A tryptophan on one of the target's strands lies where the heavy and light chains of an antibody Fv both reach it, within a site that combines hydrophobic patches, exposed backbone and charged side chains. The target is an intracellular proteinase inhibitor BsuPI domain-containing protein from Bacteroidota, or possibly one domain of it.

Target sequence: MSNESLNIKLLVSSDTLKLSEVADFMIGLNVTNESDSPVYFNISETELYVNDKKNIAWDLAVQNGTIINLKVQPGKSKTVQWPLGDALFEQTGNIRVELRWKETVQRKEITVSK

Starting Fv: VH: QVQLQQSRAELARPGASVKMSCKASGYTFTDYRTQWVKQRPGQALEWIGYILPRNGYTKNNQKFKDKATLTADKSSSTAYMQLSSLTSDDSAVYYCARGLEASVYWGQGTTLTVSS VL: DIVLTQSPAILSVTPGDSVSLSCRASQSIYLNLHWYQQRSHESPRLLITYAENLQSGIPSRFSGNGSGTDFTLNINSVETEDFGMYFCQQDLRWPFTFGGGTKLEIK

Predicted structure:
């Protein structure tokens, strides 16, 4: 019920970056409550895949010994981001980044160059 | 049980360098960034930078770019911070903490005193 | 750099009072605002993440709210162990920054 009322978007700071600049890459999500009542979104239920491999740095960001359970008021949005590029990108190429939450899949391609 | 154990207090002269340590236990050291924070007596915390031990990536606050050098030894699960060209302004308590975002796990602090 | 301005600088209260501590960011930081407590000679203790998420082991008399630029830490019925320094921190943009702190003291 409540997950059908939430619109989740994967956010990235750029579609392209140099391998030397990966520490500045921001990644996160925006959650919008499309229902008429407050909804809680548990960020720890999300997963991130980098070239089809589950990313540990994302898991640690969403549950680094802390609690992240966002209350989203009707019609409102909340955004969280983290500078995880140094743990996401270790090689050049076209890197597929996928955010998964329940049945929702959001994908971005990031071009990493020398 | 997650623990960050910092090296003991340091006394140094102006112009010297010191290297302090932060030994991690109870978690996979290479999976987490280790961040460093400065606190002068009675003052706010200042973020120095971090290291990701898995690949050696660092990000430093520009203010500390030429002051602090961050390294890590994966085999001993220990992060290091070297402070160079010490002045009295470097007298402070220095903390390490696990993670880059908000952290539950902090070291106990290392007090550095720089006296002429 | 994103500046976090905390007010008041000092808050003198009697145990049992309820208080609110303010943190204002110089630009929007969305929800990337966290609250710490620091007692004398101790490491910072994380109270609240992302403006409103109370951490495990923190008493329910602590709460937080806000987003964007204006954030509040609330302490309902202050207890003697609550006296000390309170800092806000942002982790949206490099360099990460802390507020100047609010000293909560007995009076």
């Amino acid at each position: 019920m409540s997950n059908e009322s939430l619109n989740i978007k994967l956010l990235v700071s750029s579609d392209t970056l140099k391998l030397s600049e990966v520490a500045d890459f921001m990644i996160g999500l925006n959650v919008t409550n499309e229902s008429d009542s407050p909804v809680y979104f548990n960020i720890s239920e999300t997963e991130l895949y980098v070239n089809d491999k589950k990313n540990i740095a994302w898991d640690l960001a969403v549950q680094n010994g802390t609690i992240i359970n966002l209350k989203v008021q009707p019609g409102k949005s909340k955004t969280v981001q983290w500078p995880l590029g140094d743990a996401l990108f270790e090689q050049t190429g076209n890197i597929r980044v996928e955010l998964r939450w329940k049945e929702t899949v959001q994908r971005k391609e990031i071009t990493v160059s020398k | 049980q997650v623990q960050l154990q910092q090296s003991r207090a340091e006394l140094a002269r102006p112009g010297a360098s010191v290297k302090m340590s932060c030994k991690a236990s109870g978690y996979t050291f290479t999976d987490y960034r280790t961040q460093w924070v400065k606190q002068r007596p009675g003052q706010a915390l200042e973020w120095i930078g971090y290291i990701l031990p898995r690949n050696g990536y660092t990000k430093n606050n520009q203010k500390f770019k030429d002051k602090a050098t961050l390294t890590a030894d994966k085999s001993s699960s220990t992060a290091y911070m070297q402070l160079s060209s010490l002045t009295s302004d470097d007298s402070a308590v220095y903390y390490c903490a696990r993670g880059l975002e908000a952290s539950v796990y902090w070291g106990q602090g290392t007090t550095l005193t720089v006296s002429s | 750099d994103i500046v976090l301005t905390q007010s008041p600088a000092i808050l003198s209260v009697t145990p049992g009072d309820s208080v609110s501590l303010s943190c204002r960011a110089s630009q929007s930081i969305y929800l990337n605002l966290h609250w710490y407590q620091q007692r004398s000679h101790e490491s910072p203790r994380l109270l609240i993440t992302y403006a409103e998420n109370l951490q495990s082991g923190i008493p329910s008399r602590f709460s937080g709210n806000g987003s964007g630029t204006d954030f509040t830490l609330n302490i309902n019925s202050v207890e003697t162990e609550d006296f000390g320094m309170y800092f806000c921190q942002q982790d949206l943009r490099w360099p990460f920054t802390f507020g100047g702190g609010t000293k909560l003291e007995i009076k």

Every structure and binding verdict here is computed, not measured. Numbering is sequential along each chain. Binder residues are marked heavy or light, and all others belong to the target. Each variant is built on the best design so far, the incumbent, and compared with it.

The first variant changes heavy aspartate 31, which only grazes Ile56 and Leu60, to tyrosine. If the binder takes on this mutation, its predicted engagement with the target is preserved. The ring rests against both hydrophobic side chains, but the added contact brings no clear gain, and the starting design remains the incumbent.

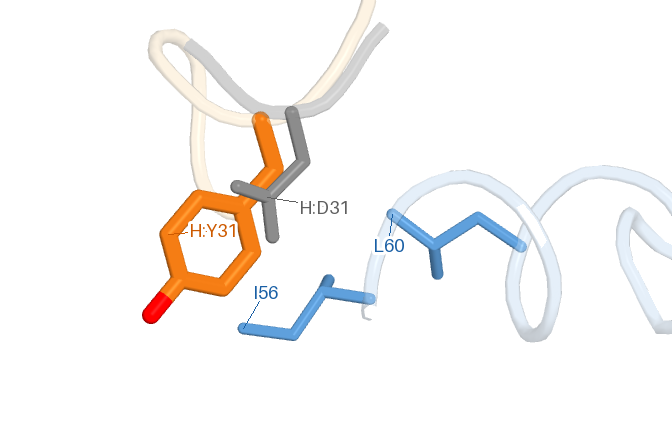
Heavy aspartate 31 (gray) to tyrosine (orange), with target Ile56 and Leu60 in blue. Each close-up shows one of several predicted models, with close polar atoms joined by dashes; the description keeps to bonds found in a majority of the models.

The next variant changes heavy asparagine 55 to arginine, heavy tyrosine 57 to arginine and heavy glutamate 101 to methionine. The asparagine brushes Glu90, the tyrosine lies against Asp86, and the glutamate meets Ala61 and Trp82. The computed annotation is affinity-enhancing, and all three are carried forward.

Heavy Arg55 forms a salt bridge with Glu90, heavy Arg57 hydrogen-bonds to the Asp86 backbone, and heavy Met101 additionally reaches Leu84. Positive charge plausibly suits the acidic patch, and an uncharged side chain the hydrophobic one, though the credit cannot be divided.

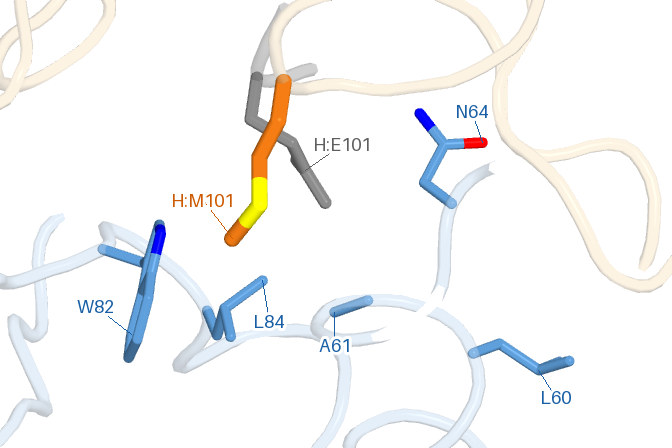
Heavy glutamate 101 to methionine, with target Ala61, Trp82 and Leu84.

Light leucine 31, which lies against Lys78 and Val80, is changed to arginine. This variant is expected to bind far more weakly than the incumbent. The complex cannot be modelled reliably, so its contacts are unknown. A likely cause is the exchange of hydrophobic packing for a positive charge beside Lys78.

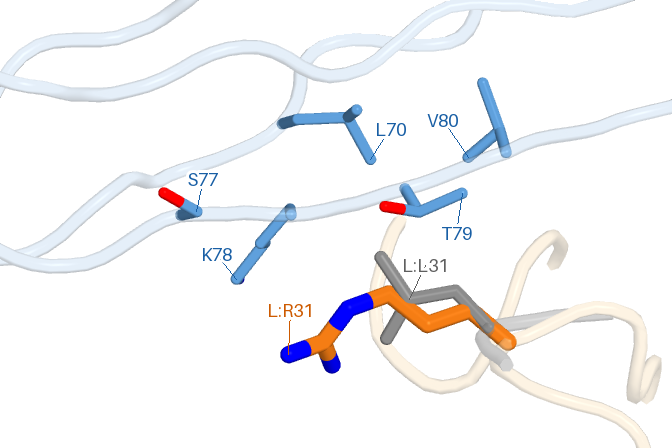
Light leucine 31 to arginine, with target Lys78, Thr79 and Val80.

Heavy lysine 59 to asparagine is paired with light tyrosine 50 to histidine. The lysine forms a salt bridge with Asp24, while the tyrosine covers Ile68 and Val80 and hydrogen-bonds to Trp82. Assuming the binder acquires both, the modelled complex is less stable. Heavy Asn59 merely skims Ala23, and light His50 keeps the tyrosine's neighbours without its hydrogen bond. The lost charge pair, the smaller and more polar ring, or both could be responsible.

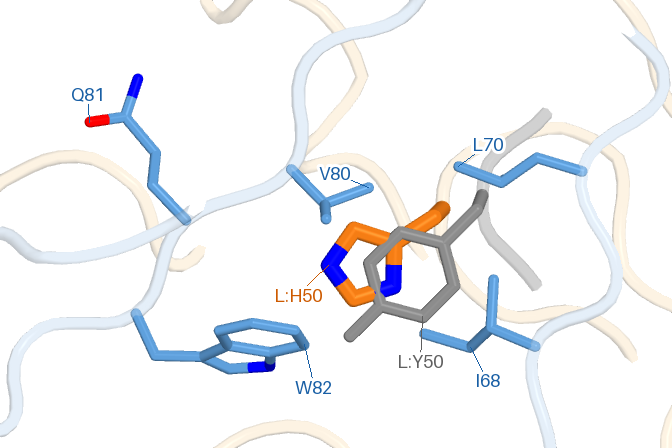
Light tyrosine 50 to histidine, with target Ile68, Val80 and Trp82.

Another variant combines heavy proline 53 to leucine, heavy threonine 58 to lysine and light leucine 31 to glutamate. Of the old residues, only light Leu31 consistently touches the target, at Lys78 and Val80. If the binder takes these on, engagement is predicted to be impaired. Light Glu31 meets Lys78 and bonds to the Thr79 backbone but leaves Val80, and heavy Arg57 loses its Asp86 backbone bond. Poorer hydrophobic packing or a disturbed heavy-chain loop may explain the decline.

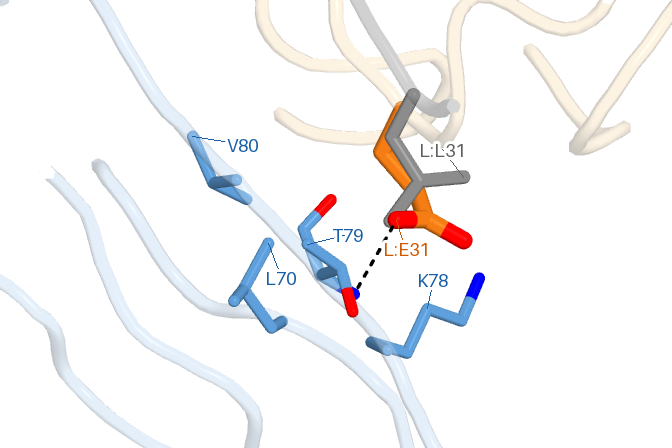
Light leucine 31 to glutamate, with target Lys78, Thr79 and Val80.

Next come heavy aspartate 31 to glycine, heavy arginine 57 to lysine and light leucine 31 to tyrosine. The old residues respectively touch Leu60, bond to the Asp86 backbone, and lie against Lys78 and Val80. The predicted annotation is affinity-reducing. Heavy Gly31 and heavy Lys57 scarcely reach their partners, and light Tyr31 retains only Lys78. Contact thins at every mutated position, so any of them could contribute.

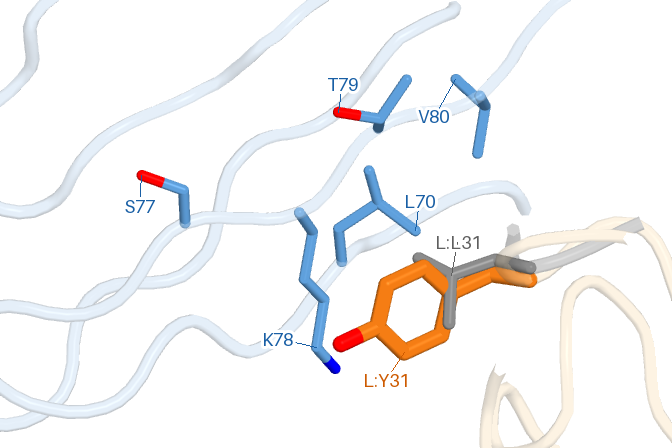
Light leucine 31 to tyrosine, with target Lys78, Thr79 and Val80.

Light asparagine 53, which rests on Ile68, is changed to aspartate. The variant is predicted to bind more weakly than the incumbent. Light Asp53 still touches Ile68, but light Tyr50 leaves Val80 and heavy Arg98 loses a hydrogen bond to Asn64. Since the shape hardly changes, the likely cost is a charge beside a hydrophobic residue, or the loss of the amide's hydrogen-bond donor.

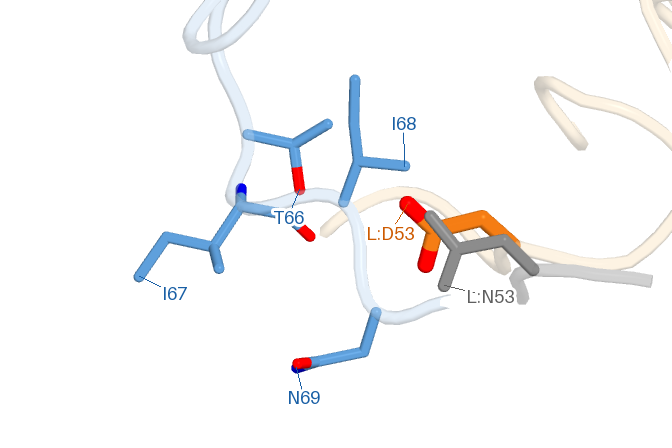
Light asparagine 53 to aspartate, with target Ile67, Ile68 and Asn69.

At the acidic patch, a variant changes heavy tyrosine 50 to arginine, heavy arginine 55 to asparagine and heavy arginine 57 to histidine. The old residues bond to Asp86, Glu90 and the Asp86 backbone, respectively. Assuming the binder acquires all three, the modelled complex is about as stable as before, and the incumbent stays.

Heavy Arg50 forms a salt bridge with Asp86, heavy His57 lies against Val22 and Asp86, and heavy Arg54 takes over Glu90 as heavy Asn55 falls back. The patch seems to accept positive partners from more than one position.

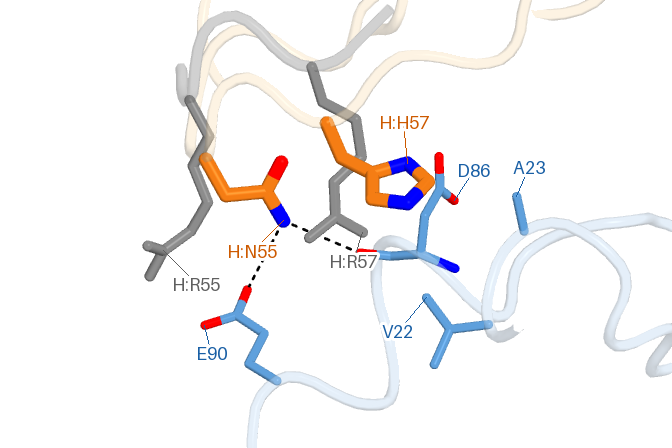
Heavy arginine 57 to histidine and heavy arginine 55 to asparagine, with target Val22, Asp86 and Glu90.

Light tyrosine 50, the partner of Ile68, Val80 and Trp82, is now changed to arginine. If the binder takes this on, its computed engagement is impaired. Light Arg50 reaches the same residues but makes no hydrogen bond to Trp82. Its charged tip is probably costly to hold among such hydrophobic neighbours.

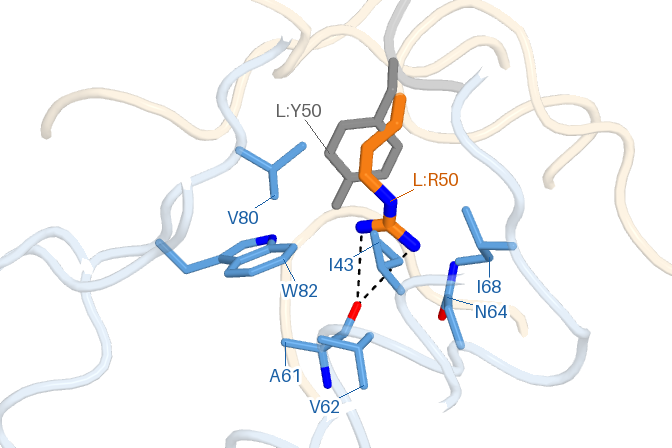
Light tyrosine 50 to arginine, with target Ile68, Val80 and Trp82.

The following variant changes heavy tyrosine 50 to methionine, light leucine 31 to alanine and light asparagine 53 to histidine. The tyrosine hydrogen-bonds to Asp86, the leucine meets Lys78 and Val80, and the asparagine touches Ile68. The computed annotation is strongly affinity-reducing. Heavy Met50 hardly reaches Asp86, while light Ala31 and light His53 trade their packing for bonds to the backbones of Thr79 and Ile67, respectively. These bonds apparently cannot repay the combined losses.

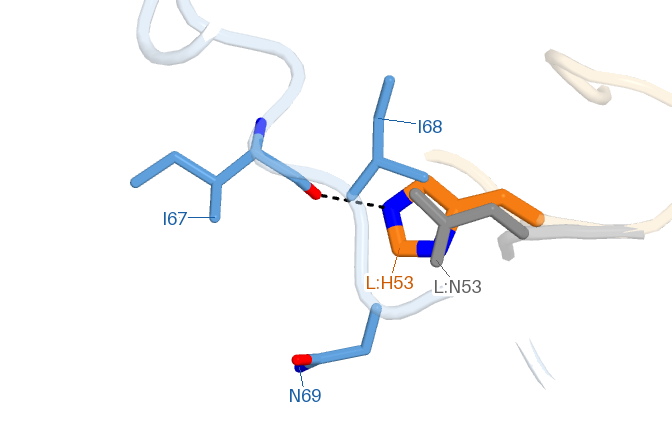
Light asparagine 53 to histidine, with target Ile67, Ile68 and Asn69.

Heavy tyrosine 32, which leans on Leu60, is changed to tryptophan. Expected binding is on par with the incumbent, so the mutation is not kept. The larger ring also reaches Asn64, but heavy Arg98 loses its bond to that residue, and such gains and losses may cancel.

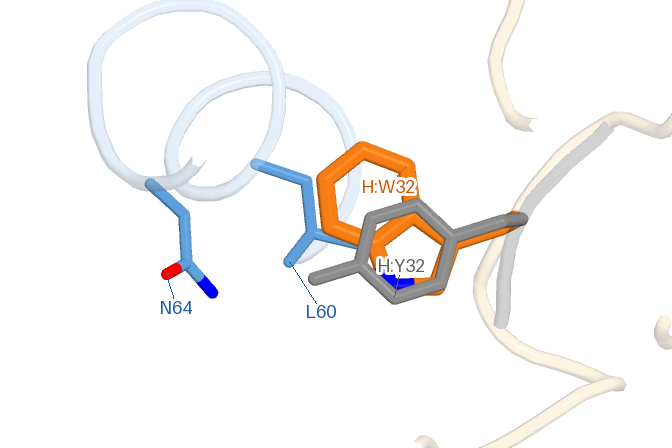
Heavy tyrosine 32 to tryptophan, with target Leu60 and Asn64.

Heavy methionine 101, lodged among Ala61, Trp82 and Leu84, is changed to threonine. Assuming the binder acquires it, the predicted complex is about as stable as before, and methionine stays. Heavy Thr101 keeps Ala61 and Trp82 but falls short of Leu84. If this position contributed to the earlier gain, removing glutamate's charge probably mattered more than methionine's reach.

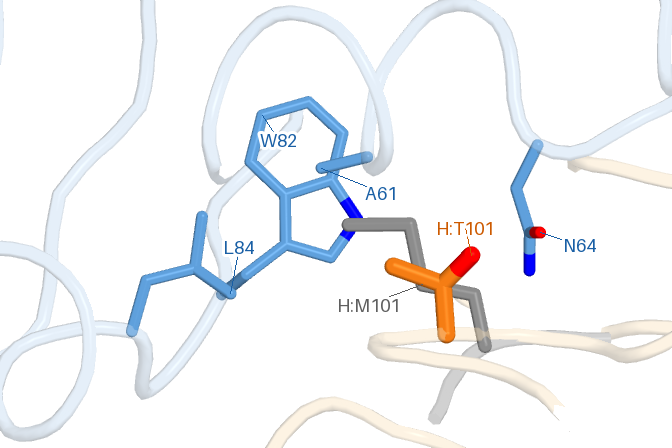
Heavy methionine 101 to threonine, with target Ala61, Trp82 and Leu84.

In the same loop, heavy serine 103, in faint contact with Asn64, is changed to aspartate. If the binder takes this on, predicted engagement is enhanced, and the variant becomes the incumbent. Heavy Asp103 still only brushes Asn64, so the contacts do not explain the gain.

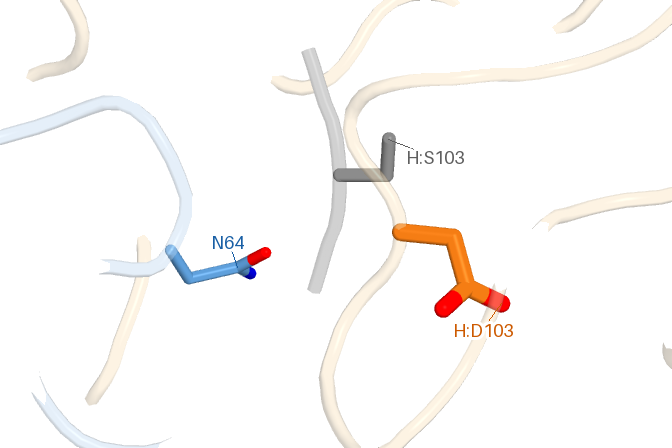
Heavy serine 103 to aspartate, with target Asn64.

Heavy leucine 100 to valine comes with light tyrosine 50 to methionine. The leucine touches Ala57, Leu60 and Leu84, and the tyrosine lies against Ile68, Val80 and Trp82, hydrogen-bonding to the last. The predicted annotation is affinity-neutral, and neither is kept. Heavy Val100 has no lasting contact, while light Met50 preserves the packing without the bond. Set beside histidine and arginine, this suggests that light position 50 depends more on hydrophobic bulk than on hydrogen bonding.

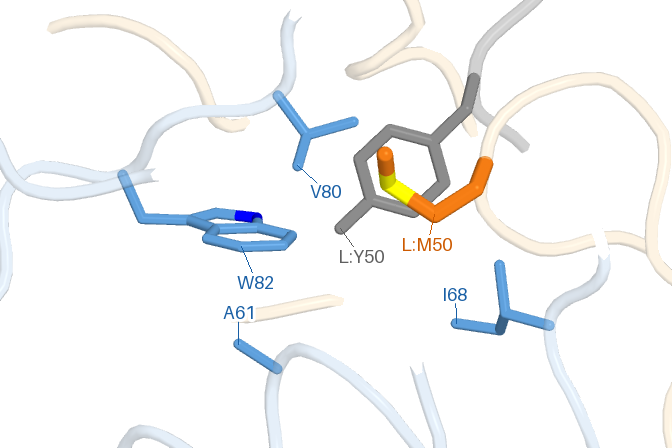
Light tyrosine 50 to methionine, with target Ile68, Val80 and Trp82.

A further variant changes heavy aspartate 31 to glycine, heavy aspartate 103 to alanine and light asparagine 53 to aspartate. The two old aspartates skim Ile56 and Asn64, respectively, and the asparagine now bonds to the Asn69 backbone. Binding is expected to be far weaker than the incumbent's. Heavy Gly31 grazes Leu60, heavy Ala103 makes no stable contact, and light Asp53 keeps the backbone bond. These contacts explain little, but the variant removes one substitution that helped alone and repeats another that hurt alone.

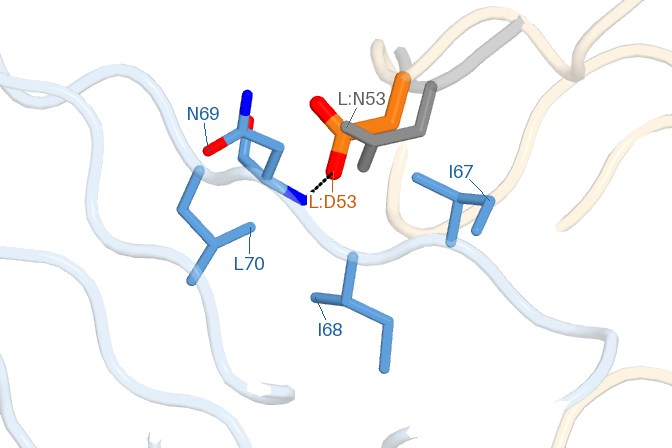
Light asparagine 53 to aspartate, with target Ile68, Asn69 and Leu70.

Heavy aspartate 31 to tyrosine returns alongside heavy arginine 57 to asparagine. The aspartate skims Ile56, and the arginine bonds to the backbones of Asp86 and Phe89. Assuming the binder acquires both, the modelled complex is more stable, and both are carried forward.

Heavy Tyr31 covers Ile56 and Leu60, and heavy Asn57 hydrogen-bonds to Asp86. Heavy Tyr32 gains a bond to the Leu60 backbone and heavy Met101 reaches Trp58, although heavy Arg55 loses its Glu90 salt bridge. Because the tyrosine alone made no clear difference earlier, the gain may come from the asparagine, the pairing or the changed background.

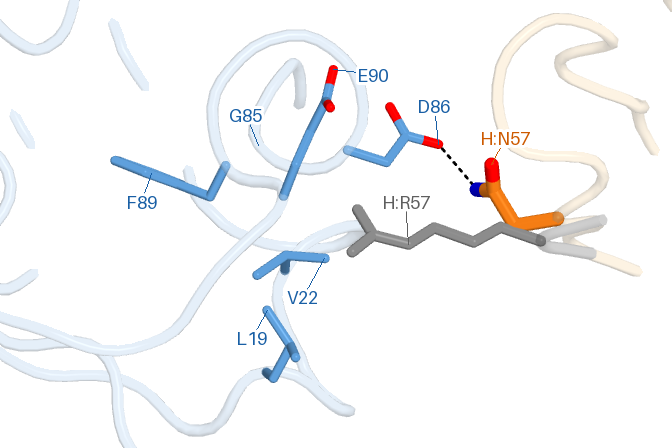
Heavy arginine 57 to asparagine, with target Asp86, Phe89 and Glu90.

Light tyrosine 30 to serine is paired with light asparagine 53 to histidine. The tyrosine rests on Thr79, and the asparagine bonds to the Asn69 backbone. Predicted binding is on par with the incumbent, which stays. Light Ser30 bonds to the Thr79 backbone, while light His53 only brushes Ile67 and Asn69, so the new bond may offset the lost one.

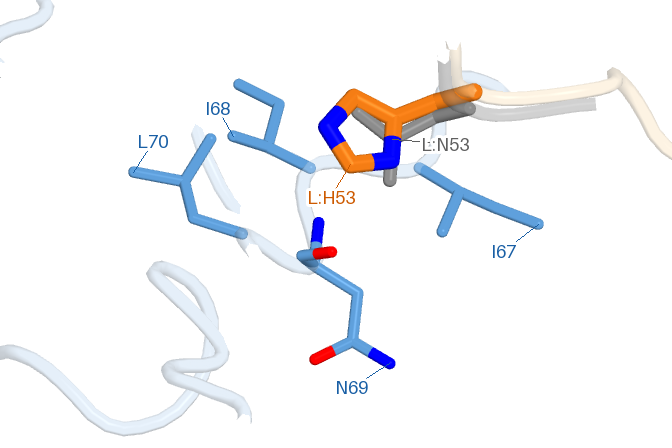
Light asparagine 53 to histidine, with target Ile67, Ile68 and Asn69.

Heavy arginine 54 to proline comes with light tyrosine 30 to arginine. The old residues form a salt bridge with Glu90 and rest on Thr79, respectively. The computed annotation is affinity-reducing. Heavy Pro54 loses touch with the target, and light Arg30 hydrogen-bonds to Gln81, which light Leu92 no longer contacts. Leaving Glu90 unpaired is a plausible cause, though neither mutation is tested alone.

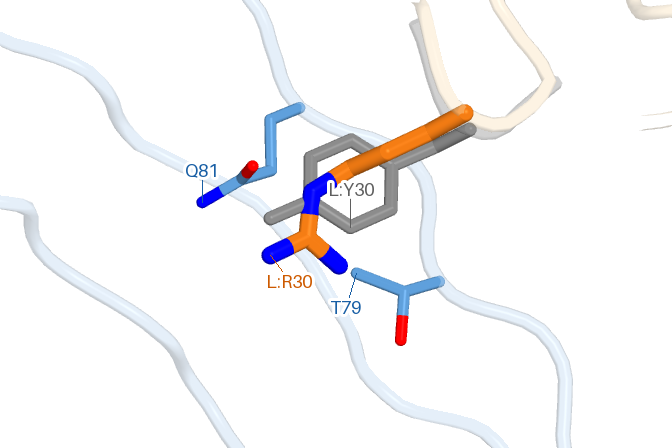
Light tyrosine 30 to arginine, with target Thr79 and Gln81.

The best design overall carries Tyr31, Arg55, Asn57, Met101 and Asp103 in the heavy chain, with the light chain unchanged. It is predicted to bind far better than the start, and its interface is modelled with confidence.

Final Fv: VH: QVQLQQSRAELARPGASVKMSCKASGYTFTYYRTQWVKQRPGQALEWIGYILPRRGNTKNNQKFKDKATLTADKSSSTAYMQLSSLTSDDSAVYYCARGLMADVYWGQGTTLTVSS VL: DIVLTQSPAILSVTPGDSVSLSCRASQSIYLNLHWYQQRSHESPRLLITYAENLQSGIPSRFSGNGSGTDFTLNINSVETEDFGMYFCQQDLRWPFTFGGGTKLEIK

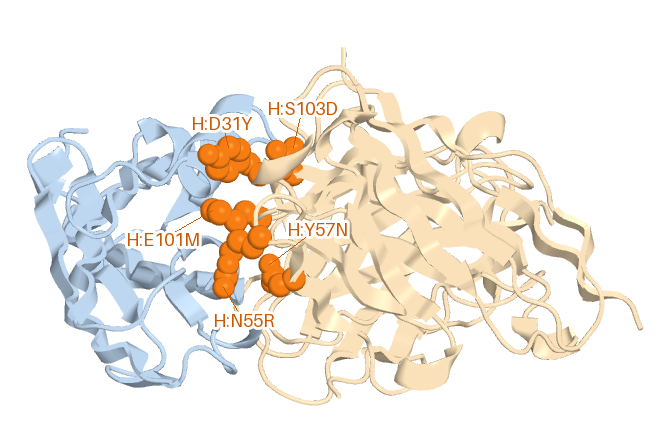
The final complex, with the target pale blue, the binder pale orange and side chains that differ from the start as orange spheres.

The predictions favor uncharged packing around Trp82: methionine or threonine at heavy 101, and tyrosine or perhaps methionine at light 50. They favor leucine at light 31, against Lys78 and Val80, since every variant replacing it fares worse. The acidic residues are best met by positive charges and hydrogen-bond donors, with heavy Arg33, Tyr50 and Asn57 at the target's Asp86, heavy Arg54 at Glu90 and heavy Lys59 at Asp24. Aromatic rings at heavy 31 and 32 fit over Leu60, and aspartate is preferred at heavy 103 for reasons the contacts leave open.

The clearest things to avoid are arginine at light 31 or 50 and aspartate at light 53. Combined mutations also caution against removing the positive partners of Asp24 and Glu90 without supplying others.